The starting design is an antibody Fv of 235 residues, modelled against a mostly helical face of Alba, an archaeal DNA/RNA-binding protein. All structures and binding effects described here are computed estimates that would need to be confirmed by experiment.

Target sequence: MSEASEAVVLIGRKPTMNYVLATTMPLSEGKTVVLKARGRAISKAVDVAQVVTRRFVQDAEIQSVSIGTEEGRVGQDGRPRSVSTIEIRIAPKKSSAKKK

Starting design: VH: QVQLVQSGAEVKKPGASVKVSCKASGYTFTIYLMHWVRQAPGQGLEWMGRILPLFGLTKYAPRLQDRVTMTRDTSTSTVYMELSSLRSEDTAVYYCARPANFDVVVDLSMGYWGQGTTVTVSS VL: DVVMTQSPLSLPVTLGQPASISCKSSQSIPELDGYTLLNWFQQRPGQSPRRLIYKASSRDSGVPDRFSGSGSGTDFTLKISRVEAEDVGVYYCMQDYYFPFTFGQGTRLEIK

Backbone model:
């Protein structure tokens, strides 16, 4: 399994459905999708994963969830800011039967 | 204004196929799901399936999956539902329906409805 | 398939009086993002269905506030606080959590 078969979706401020659509397309093509989010966007990333796997591509599954912390740049107050992160890996189950 | 305008009534014989169209206007066609729901005379509602026009991605009710095909034509903003091997029990009004809102992830059901298309299957 | 069972199937109501319709699911409907994916539709005679309630208790745009929905798990209720003549029709619950989506069999509301 090569890195070229993966797509990355960076979860930001756009409507949740934009990320759902961006995730659905590569999954329907048989690719693995990695959702990445930071801070307040983490809840949205979880929402995207759930909507995609339960309501759009039911033959896809969440393979892994990884959480972490990133050290941010020092702000105007002189202190570094840490932010929580998430990575959610979604892939088709085996060979998906896409026609029905 | 969101509008869903369906094709006209059809009369078919058992064993034939029917293809009902639903022309959408007033919104970005490709990014909203389109559902199909039918109602036999004097009966309740049955969800048949849905299509996401952007990718042509479909999900069908298991009871119909061997006979139903949903397609779209993005150049005309039209969704089609084709039902094959028709039986008398397929006599119904067929509706297309779209979710009310784009970014309400917990509301992907049927907010806007077409006017319905009567399909009569008789020998 | 999740079976949605409505009661009563026929509901004659005096104009101006309250009405209550029950919908029970054969399986518990879990919450998604804190919401229960349960809908109520109204179908007036000769018309397409119209959604009244989604997320179990949220009124759709343009729906009068005399309509309210409640419930969770397996038990759901649609209430009409004061029935008006225009409320005549058939009411359906529908769950959109499990595939396939399934409707209740309908409750016919009539003015007696």
């Amino acid at each position: 399994m090569s890195e070229a078969s993966e797509a990355v979706v960076l979860i930001g401020r756009k409507p949740t459905m934009n990320y759902v659509l961006a995730t659905t397309m590569p999954l329907s093509e048989g690719k693995t999708v990695v959702l990445k989010a930071r801070g307040r966007a983490i809840s949205k990333a979880v929402d995207v994963a759930q909507v995609v796997t339960r309501r759009f591509v039911q033959d896809a599954e969440i393979q892994s969830v990884s959480i972490g912390t990133e050290e941010g740049r020092v702000g105007q107050d002189g202190r570094p800011r840490s932010v929580s992160t998430i990575e959610i890996r979604i892939a088709p189950k085996k060979s998906s039967a896409k026609k029905k | 204004q969101v509008q869903l305008v369906q094709s006209g009534a059809e009369v078919k014989k058992p064993g034939a196929s029917v293809k009902v169209s639903c022309k959408a206007s007033g919104y970005t066609f490709t990014i909203y799901l389109m559902h199909w729901v039918r109602q036999a005379p004097g009966q309740g509602l049955e969800w048949m399936g849905r299509i996401l026009p952007l990718f042509g991605l479909t999900k069908y009710a298991p009871r119909l999956q061997d006979r139903v095909t949903m397609t779209r034509d993005t150049s005309t903003s039209t969704v089609y539902m084709e039902l094959s091997s028709l039986r008398s029990e397929d006599t119904a009004v067929y509706y297309c329906a779209r979710p009310a809102n784009f970014d309400v992830v917990v509301d992907l059901s049927m907010g806007y409805w077409g006017q319905g298309t009567t399909v009569t299957v008789s020998s | 398939d999740v079976v949605m069972t409505q009661s009563p199937l026929s509901l004659p109501v005096t104009l101006g009086q309250p009405a209550s319709i029950s919908c029970k699911s054969s399986q518990s409907i879990p919450e998604l993002d804190g919401y229960t994916l349960l809908n109520w539709f109204q179908q007036r005679p000769g018309q397409s269905p119209r959604r009244l309630i989604y997320k179990a208790s949220s009124r759709d745009s343009g729906v009068p506030d005399r309509f309210s929905g409640s419930g969770s798990g397996t038990d759901f209720t649609l209430k009409i606080s004061r029935v008006e003549a225009e409320d005549v029709g058939v009411y359906y619950c529908m769950q959109d959590y499990y595939f396939p989506f399934t409707f209740g069999q309908g409750t016919r509301l009539e003015i007696k």

Residues are numbered sequentially along each chain, not by an antibody scheme. Heavy-chain I31, L33, L52, F55, F102 and L108 cover a hydrophobic patch formed by target M17, L21, M25 and F56. Beside it, target R55 forms a salt bridge with light-chain D96 and offers its backbone to heavy-chain R50. Light-chain Y97 hydrogen-bonds to target R54, while light-chain D33 lies close to target D47.

## Round 1

Heavy-chain L108D + light-chain D60S + light-chain Y97L is predicted to be unfavorable to binding when placed in the starting design, which remains the baseline. Originally, L108 rests against target M17, R55 and F56, Y97 engages target R54, and D60 makes no lasting contact. The variant cannot be placed reliably on the target, and no single mutation can be blamed.

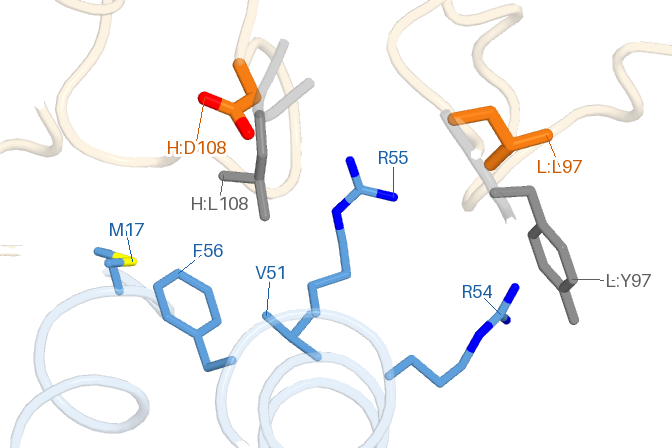
Heavy-chain L108D and light-chain Y97L are shown near target M17, R54, R55 and F56, with old side chains gray, new ones orange and target residues blue. In every panel, a dashed line is a polar contact in that particular model; the discussion ignores those that don't recur across predictions.

## Round 2

Heavy-chain K59Q + heavy-chain F102R + light-chain Y97Q amounts to a predicted downgrade and is dropped. In the baseline, K59 touches target Q58, F102 covers target M17, N18 and L21, and Y97 meets target R54. No dependable binding mode emerges for the variant. Arginine may suit the hydrophobic patch poorly, but its effect is not isolated.

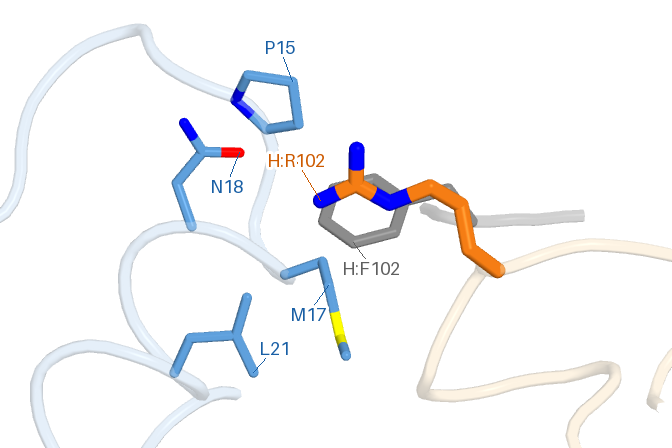
Heavy-chain F102R is shown with target P15, M17, N18 and L21.

## Round 3

The light-chain D96Y form is expected to perform worse than the baseline. The CDR-L3 aspartate holds target R55 through a salt bridge and a backbone hydrogen bond. The variant's position is uncertain, but neutral, bulky tyrosine cannot reproduce the charge pairing, a likely reason for the decline. D96 stays.

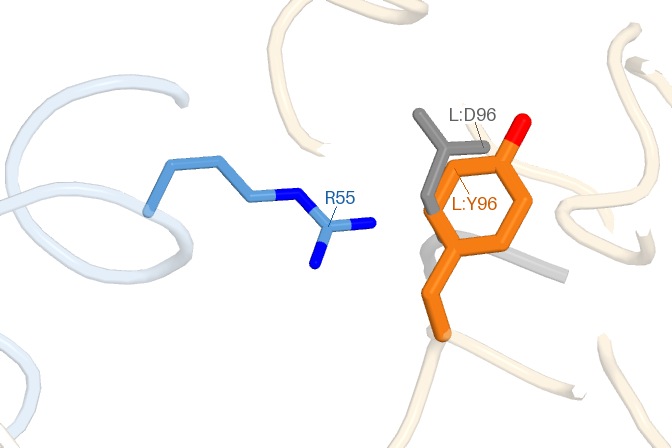
Light-chain D96Y is shown with target R55.

## Round 4

Heavy-chain L108K appears to impair modelled binding and is set aside. The CDR-H3 leucine lies among target M17, R55 and F56, whereas the lysine variant yields no trustworthy complex. A positive charge is plausibly unwelcome between hydrophobic side chains and an arginine.

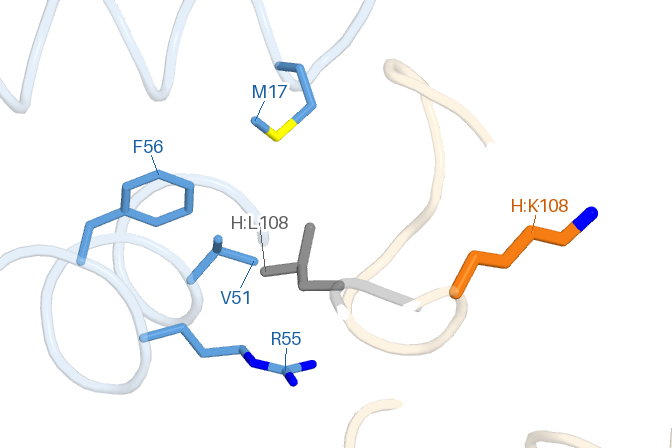
Heavy-chain L108K is laid onto the earlier design's pose, near target M17, V51, R55 and F56.

## Round 5

The heavy-chain V105P variant outperforms the baseline in predicted binding and replaces it. Valine touches target T16 and V51; proline contacts target M17 and V51 and adds a backbone hydrogen bond to target R55, although light-chain Y97 loses packing against target R54. Proline restricts the backbone and may hold CDR-H3 in a shape that fits this surface.

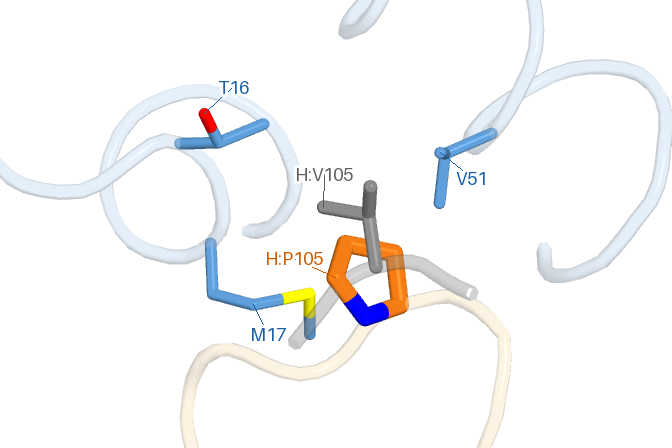
Heavy-chain V105P is shown with target T16, M17 and V51.

## Round 6

In the new baseline, heavy-chain R50I is computed to be highly unfavorable to binding. The CDR-H2 arginine hydrogen-bonds to the backbone of target R55, which a short, nonpolar side chain cannot do. That loss is a likely cause, although the variant has no reliable structure on the target. R50 is retained.

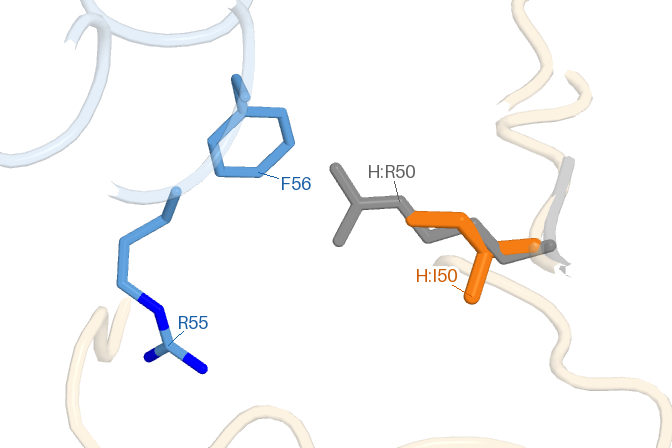
Heavy-chain R50I is laid onto the earlier design's pose, beside target R55 and F56.

## Round 7

Heavy-chain D103K represents a large downgrade in predicted binding and is discarded. The CDR-H3 aspartate touches target P15 and M17 and hydrogen-bonds to the backbone of target T16 and M17, where a helix begins. The variant's placement is unresolved, but lysine may be repelled by the partial positive charge at this end of the helix.

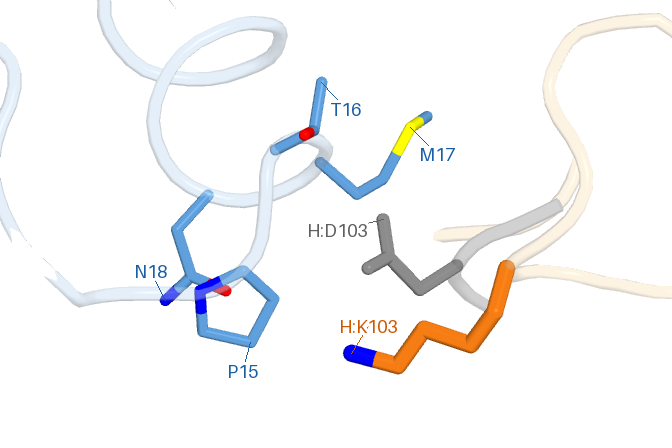
Heavy-chain D103K is shown with target P15, T16, M17 and N18.

## Round 8

Against the target, the light-chain D33L form is predicted to perform far better, and it becomes the baseline. The CDR-L1 aspartate faces the like charge of target D47, whereas leucine packs against target D47 and V51. Replacing repulsion with nonpolar contact probably explains the gain. Heavy-chain L52 and P105 also pick up contacts with target F56 and T16, respectively, and heavy-chain V106 gains a backbone hydrogen bond to target R55.

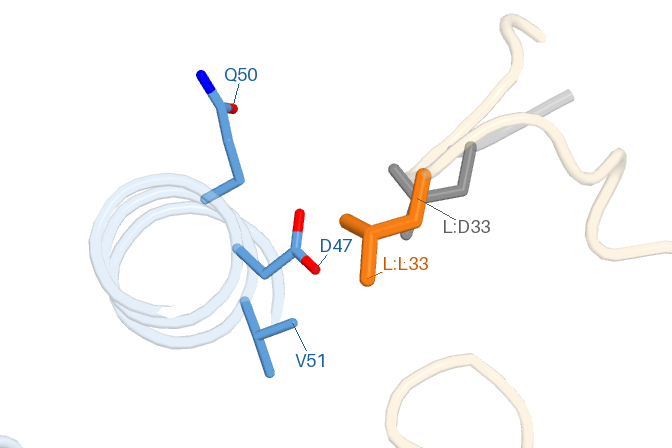
Light-chain D33L is shown with target D47, Q50 and V51.

## Round 9

Light-chain Y97E appears to have little effect on computed binding and is not adopted. A salt bridge to target R54 replaces the tyrosine's hydrogen bond and packing, and light-chain E31 gains a backbone hydrogen bond to the same arginine. Losses may offset these gains, as heavy-chain V106 releases target R55 and light-chain L33 leaves target V51.

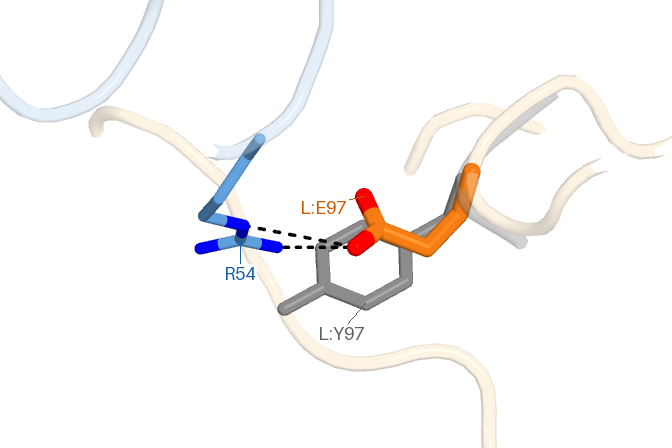
Light-chain Y97E is shown with target R54.

## Round 10

Heavy-chain F55Y + heavy-chain K59R + light-chain F101M parallels the baseline in predicted binding and is not carried forward. Y55 keeps the contacts with target T24 and M25 and hydrogen-bonds to the backbone of target L21. R59 hydrogen-bonds to target Q58, which lysine only grazes, while M101 gives up a marginal contact with target R55. Possibly cancelling the gains, heavy-chain V106 and light-chain L37 disengage from target R55, and light-chain F99 from target Q58.

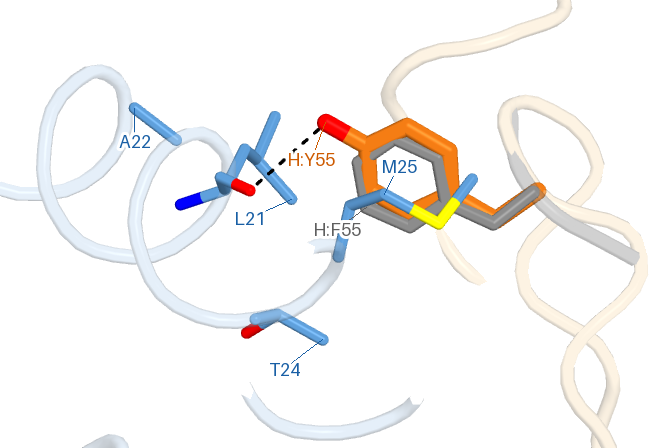
Heavy-chain F55Y is shown with target L21, A22, T24 and M25.

## Round 11

Light-chain L37Y seems strongly unfavorable to modelled binding, so leucine stays. Both side chains reach target R55 from CDR-L1, but with tyrosine, light-chain L32 loses that arginine and heavy-chain P105 loses target M17 and V51. The larger ring may displace its neighbours.

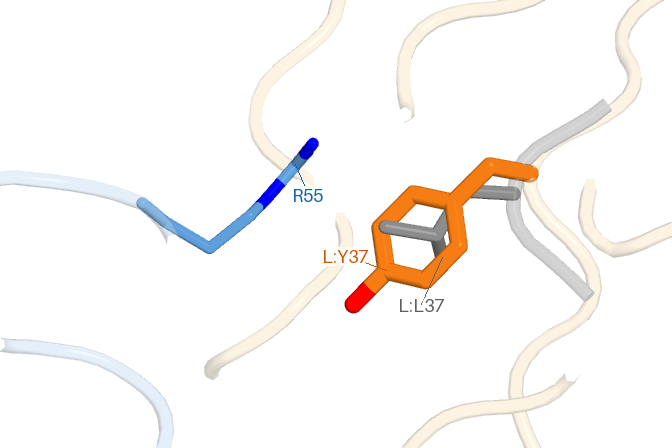
Light-chain L37Y is shown with target R55.

## Round 12

Heavy-chain F55L is best regarded as neutral for predicted binding, and the baseline stands. Leucine covers target T24 and M25 as phenylalanine does, although heavy-chain V106 loses its bond to target R55. This CDR-H2 position apparently needs no aromatic ring.

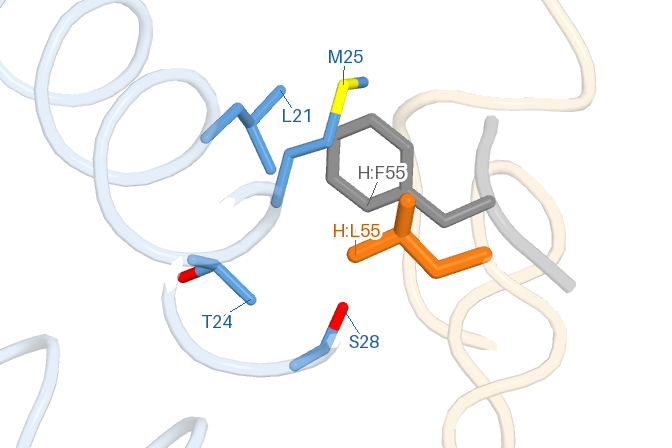
Heavy-chain F55L is shown with target L21, T24, M25 and S28.

## Round 13

The light-chain L37D form is expected to bind worse than the baseline and is dropped. Aspartate replaces packing against target R55 with a salt bridge, but heavy-chain P105 loses target T16, M17 and V51, while heavy-chain V106 takes over the T16 and M17 contacts. As with tyrosine, replacing this leucine seems to disturb the fit of CDR-H3, here despite an attractive charge pair.

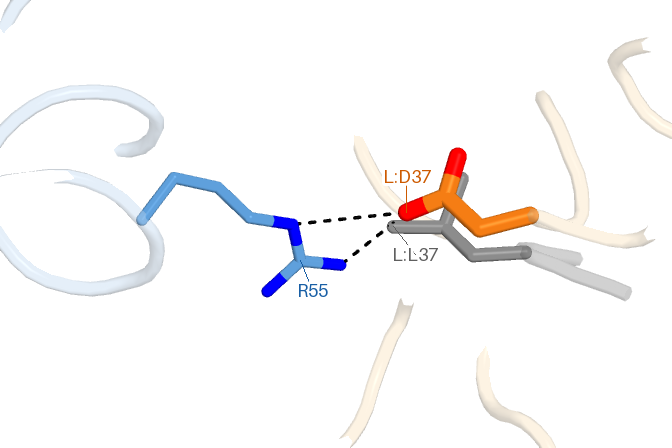
Light-chain L37D is shown with target R55.

## Round 14

Heavy-chain V106Y + light-chain Y97F + light-chain Y98E appears to impair computed binding and is not kept. Y106 trades a backbone hydrogen bond to target R55 for packing against target V51, while light-chain L33 shifts from that valine to target Q50. F97 loses the hydrogen bond to target R54 and scarcely reaches it, and neither Y98 nor E98 makes a persistent contact. The individual effects cannot be separated.

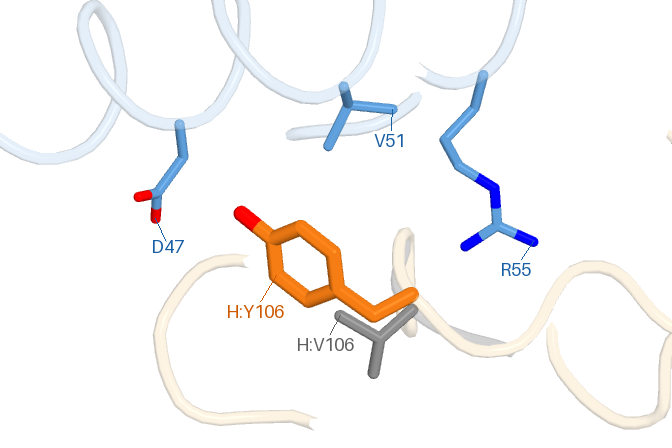
Heavy-chain V106Y is shown with target D47, V51 and R55.

## Round 15

Heavy-chain F55V + heavy-chain F102Y + light-chain L32F outperforms the baseline in predicted binding, and all three mutations are carried forward. Y102 still covers target M17 and L21 and adds hydrogen bonds to the backbone and side chain of target N18. F32 extends the leucine's footprint from target R54 and R55 to Q50 and V51. The smaller V55 leaves target T24 but keeps target M25, which heavy-chain L54 now also touches.

Meanwhile, heavy-chain V106 and light-chain L37 release target R55, and light-chain L33 loses target V51. The new bonds and broader packing plausibly outweigh these losses, though no one mutation can take the credit.

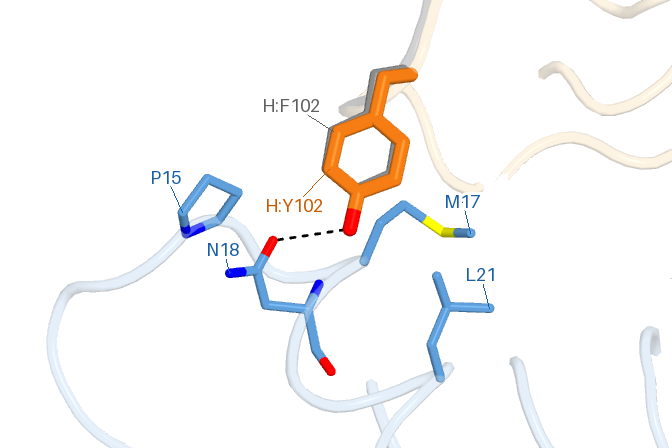
Heavy-chain F102Y is shown with target P15, M17, N18 and L21.

## Round 16

Placed in this baseline, light-chain Y97L seems inconsequential for modelled binding, and tyrosine is kept. Leucine forfeits the hydrogen bond to target R54 and only brushes target R54 and R55, suggesting that this bond contributes little.

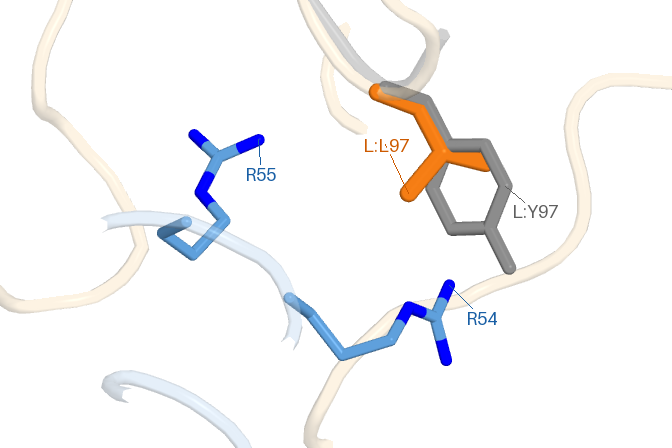
Light-chain Y97L is shown with target R54 and R55.

## Round 17

Heavy-chain L54I counts as a neutral mutation for predicted binding, leaving the baseline unchanged. Both isomers lean on target M25, so the branching of the side chain seems unimportant here.

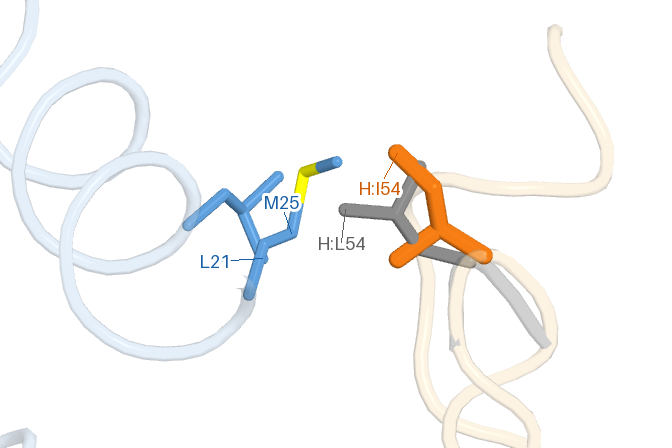
Heavy-chain L54I is shown with target L21 and M25.

## Round 18

The heavy-chain D103Y form is computed to perform on a par with the baseline and is not adopted. Tyrosine retains contact with target P15 but loses the bonds to the backbone of target T16 and M17. Heavy-chain Y102 gains packing against target N18, while heavy-chain P105 loses target M17 and V51. The aspartate's bonds thus look dispensable in this background, suggesting that the penalty for D103K comes from its positive charge.

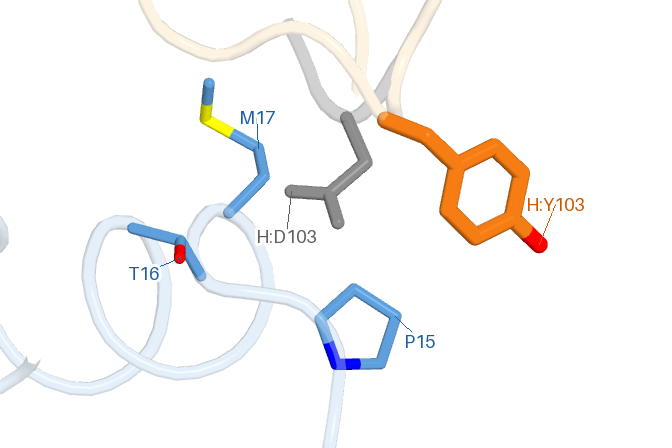
Heavy-chain D103Y is shown with target P15, T16 and M17.

## The resulting design

The best design is that of round 15, predicted to bind far better than the start, with a confidently modelled interface. It carries heavy-chain F55V + F102Y + V105P and light-chain L32F + D33L.

Final design: VH: QVQLVQSGAEVKKPGASVKVSCKASGYTFTIYLMHWVRQAPGQGLEWMGRILPLVGLTKYAPRLQDRVTMTRDTSTSTVYMELSSLRSEDTAVYYCARPANYDVPVDLSMGYWGQGTTVTVSS VL: DVVMTQSPLSLPVTLGQPASISCKSSQSIPEFLGYTLLNWFQQRPGQSPRRLIYKASSRDSGVPDRFSGSGSGTDFTLKISRVEAEDVGVYYCMQDYYFPFTFGQGTRLEIK

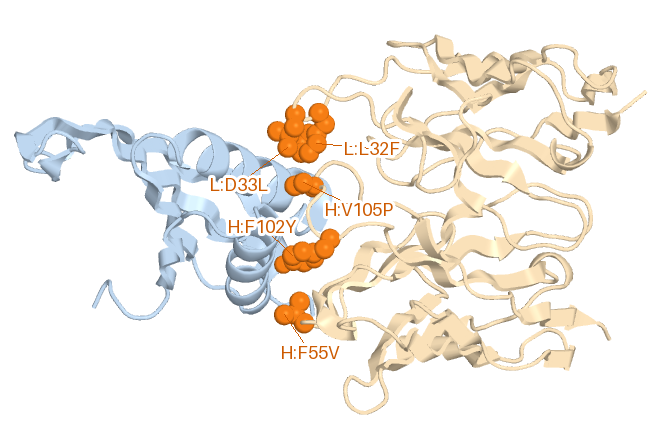
The whole final complex is shown with the target pale blue, the binder pale orange and side chains that differ from the start as orange spheres.

The predictions favor a binder that covers Alba's hydrophobic patch and surrounds target R55, using arginine at heavy-chain 50, leucine at heavy-chain 108 and aspartate at light-chain 96. They also favor proline at heavy-chain 105 and, especially, a nonpolar leucine at light-chain 33, opposite target D47. Tyrosine at heavy-chain 102 and phenylalanine at light-chain 32 are supported only as a set with valine at heavy-chain 55. Heavy-chain 54 and 55 accept other hydrophobic residues, and light-chain 97 tolerates varied chemistry.

The predictions argue against an acid facing target D47, lysine at heavy-chain 103 or 108, and a bulky ring or an acid in place of light-chain L37. An added hydrogen bond or salt bridge is not by itself expected to strengthen binding, and should be weighed against the packing it disturbs.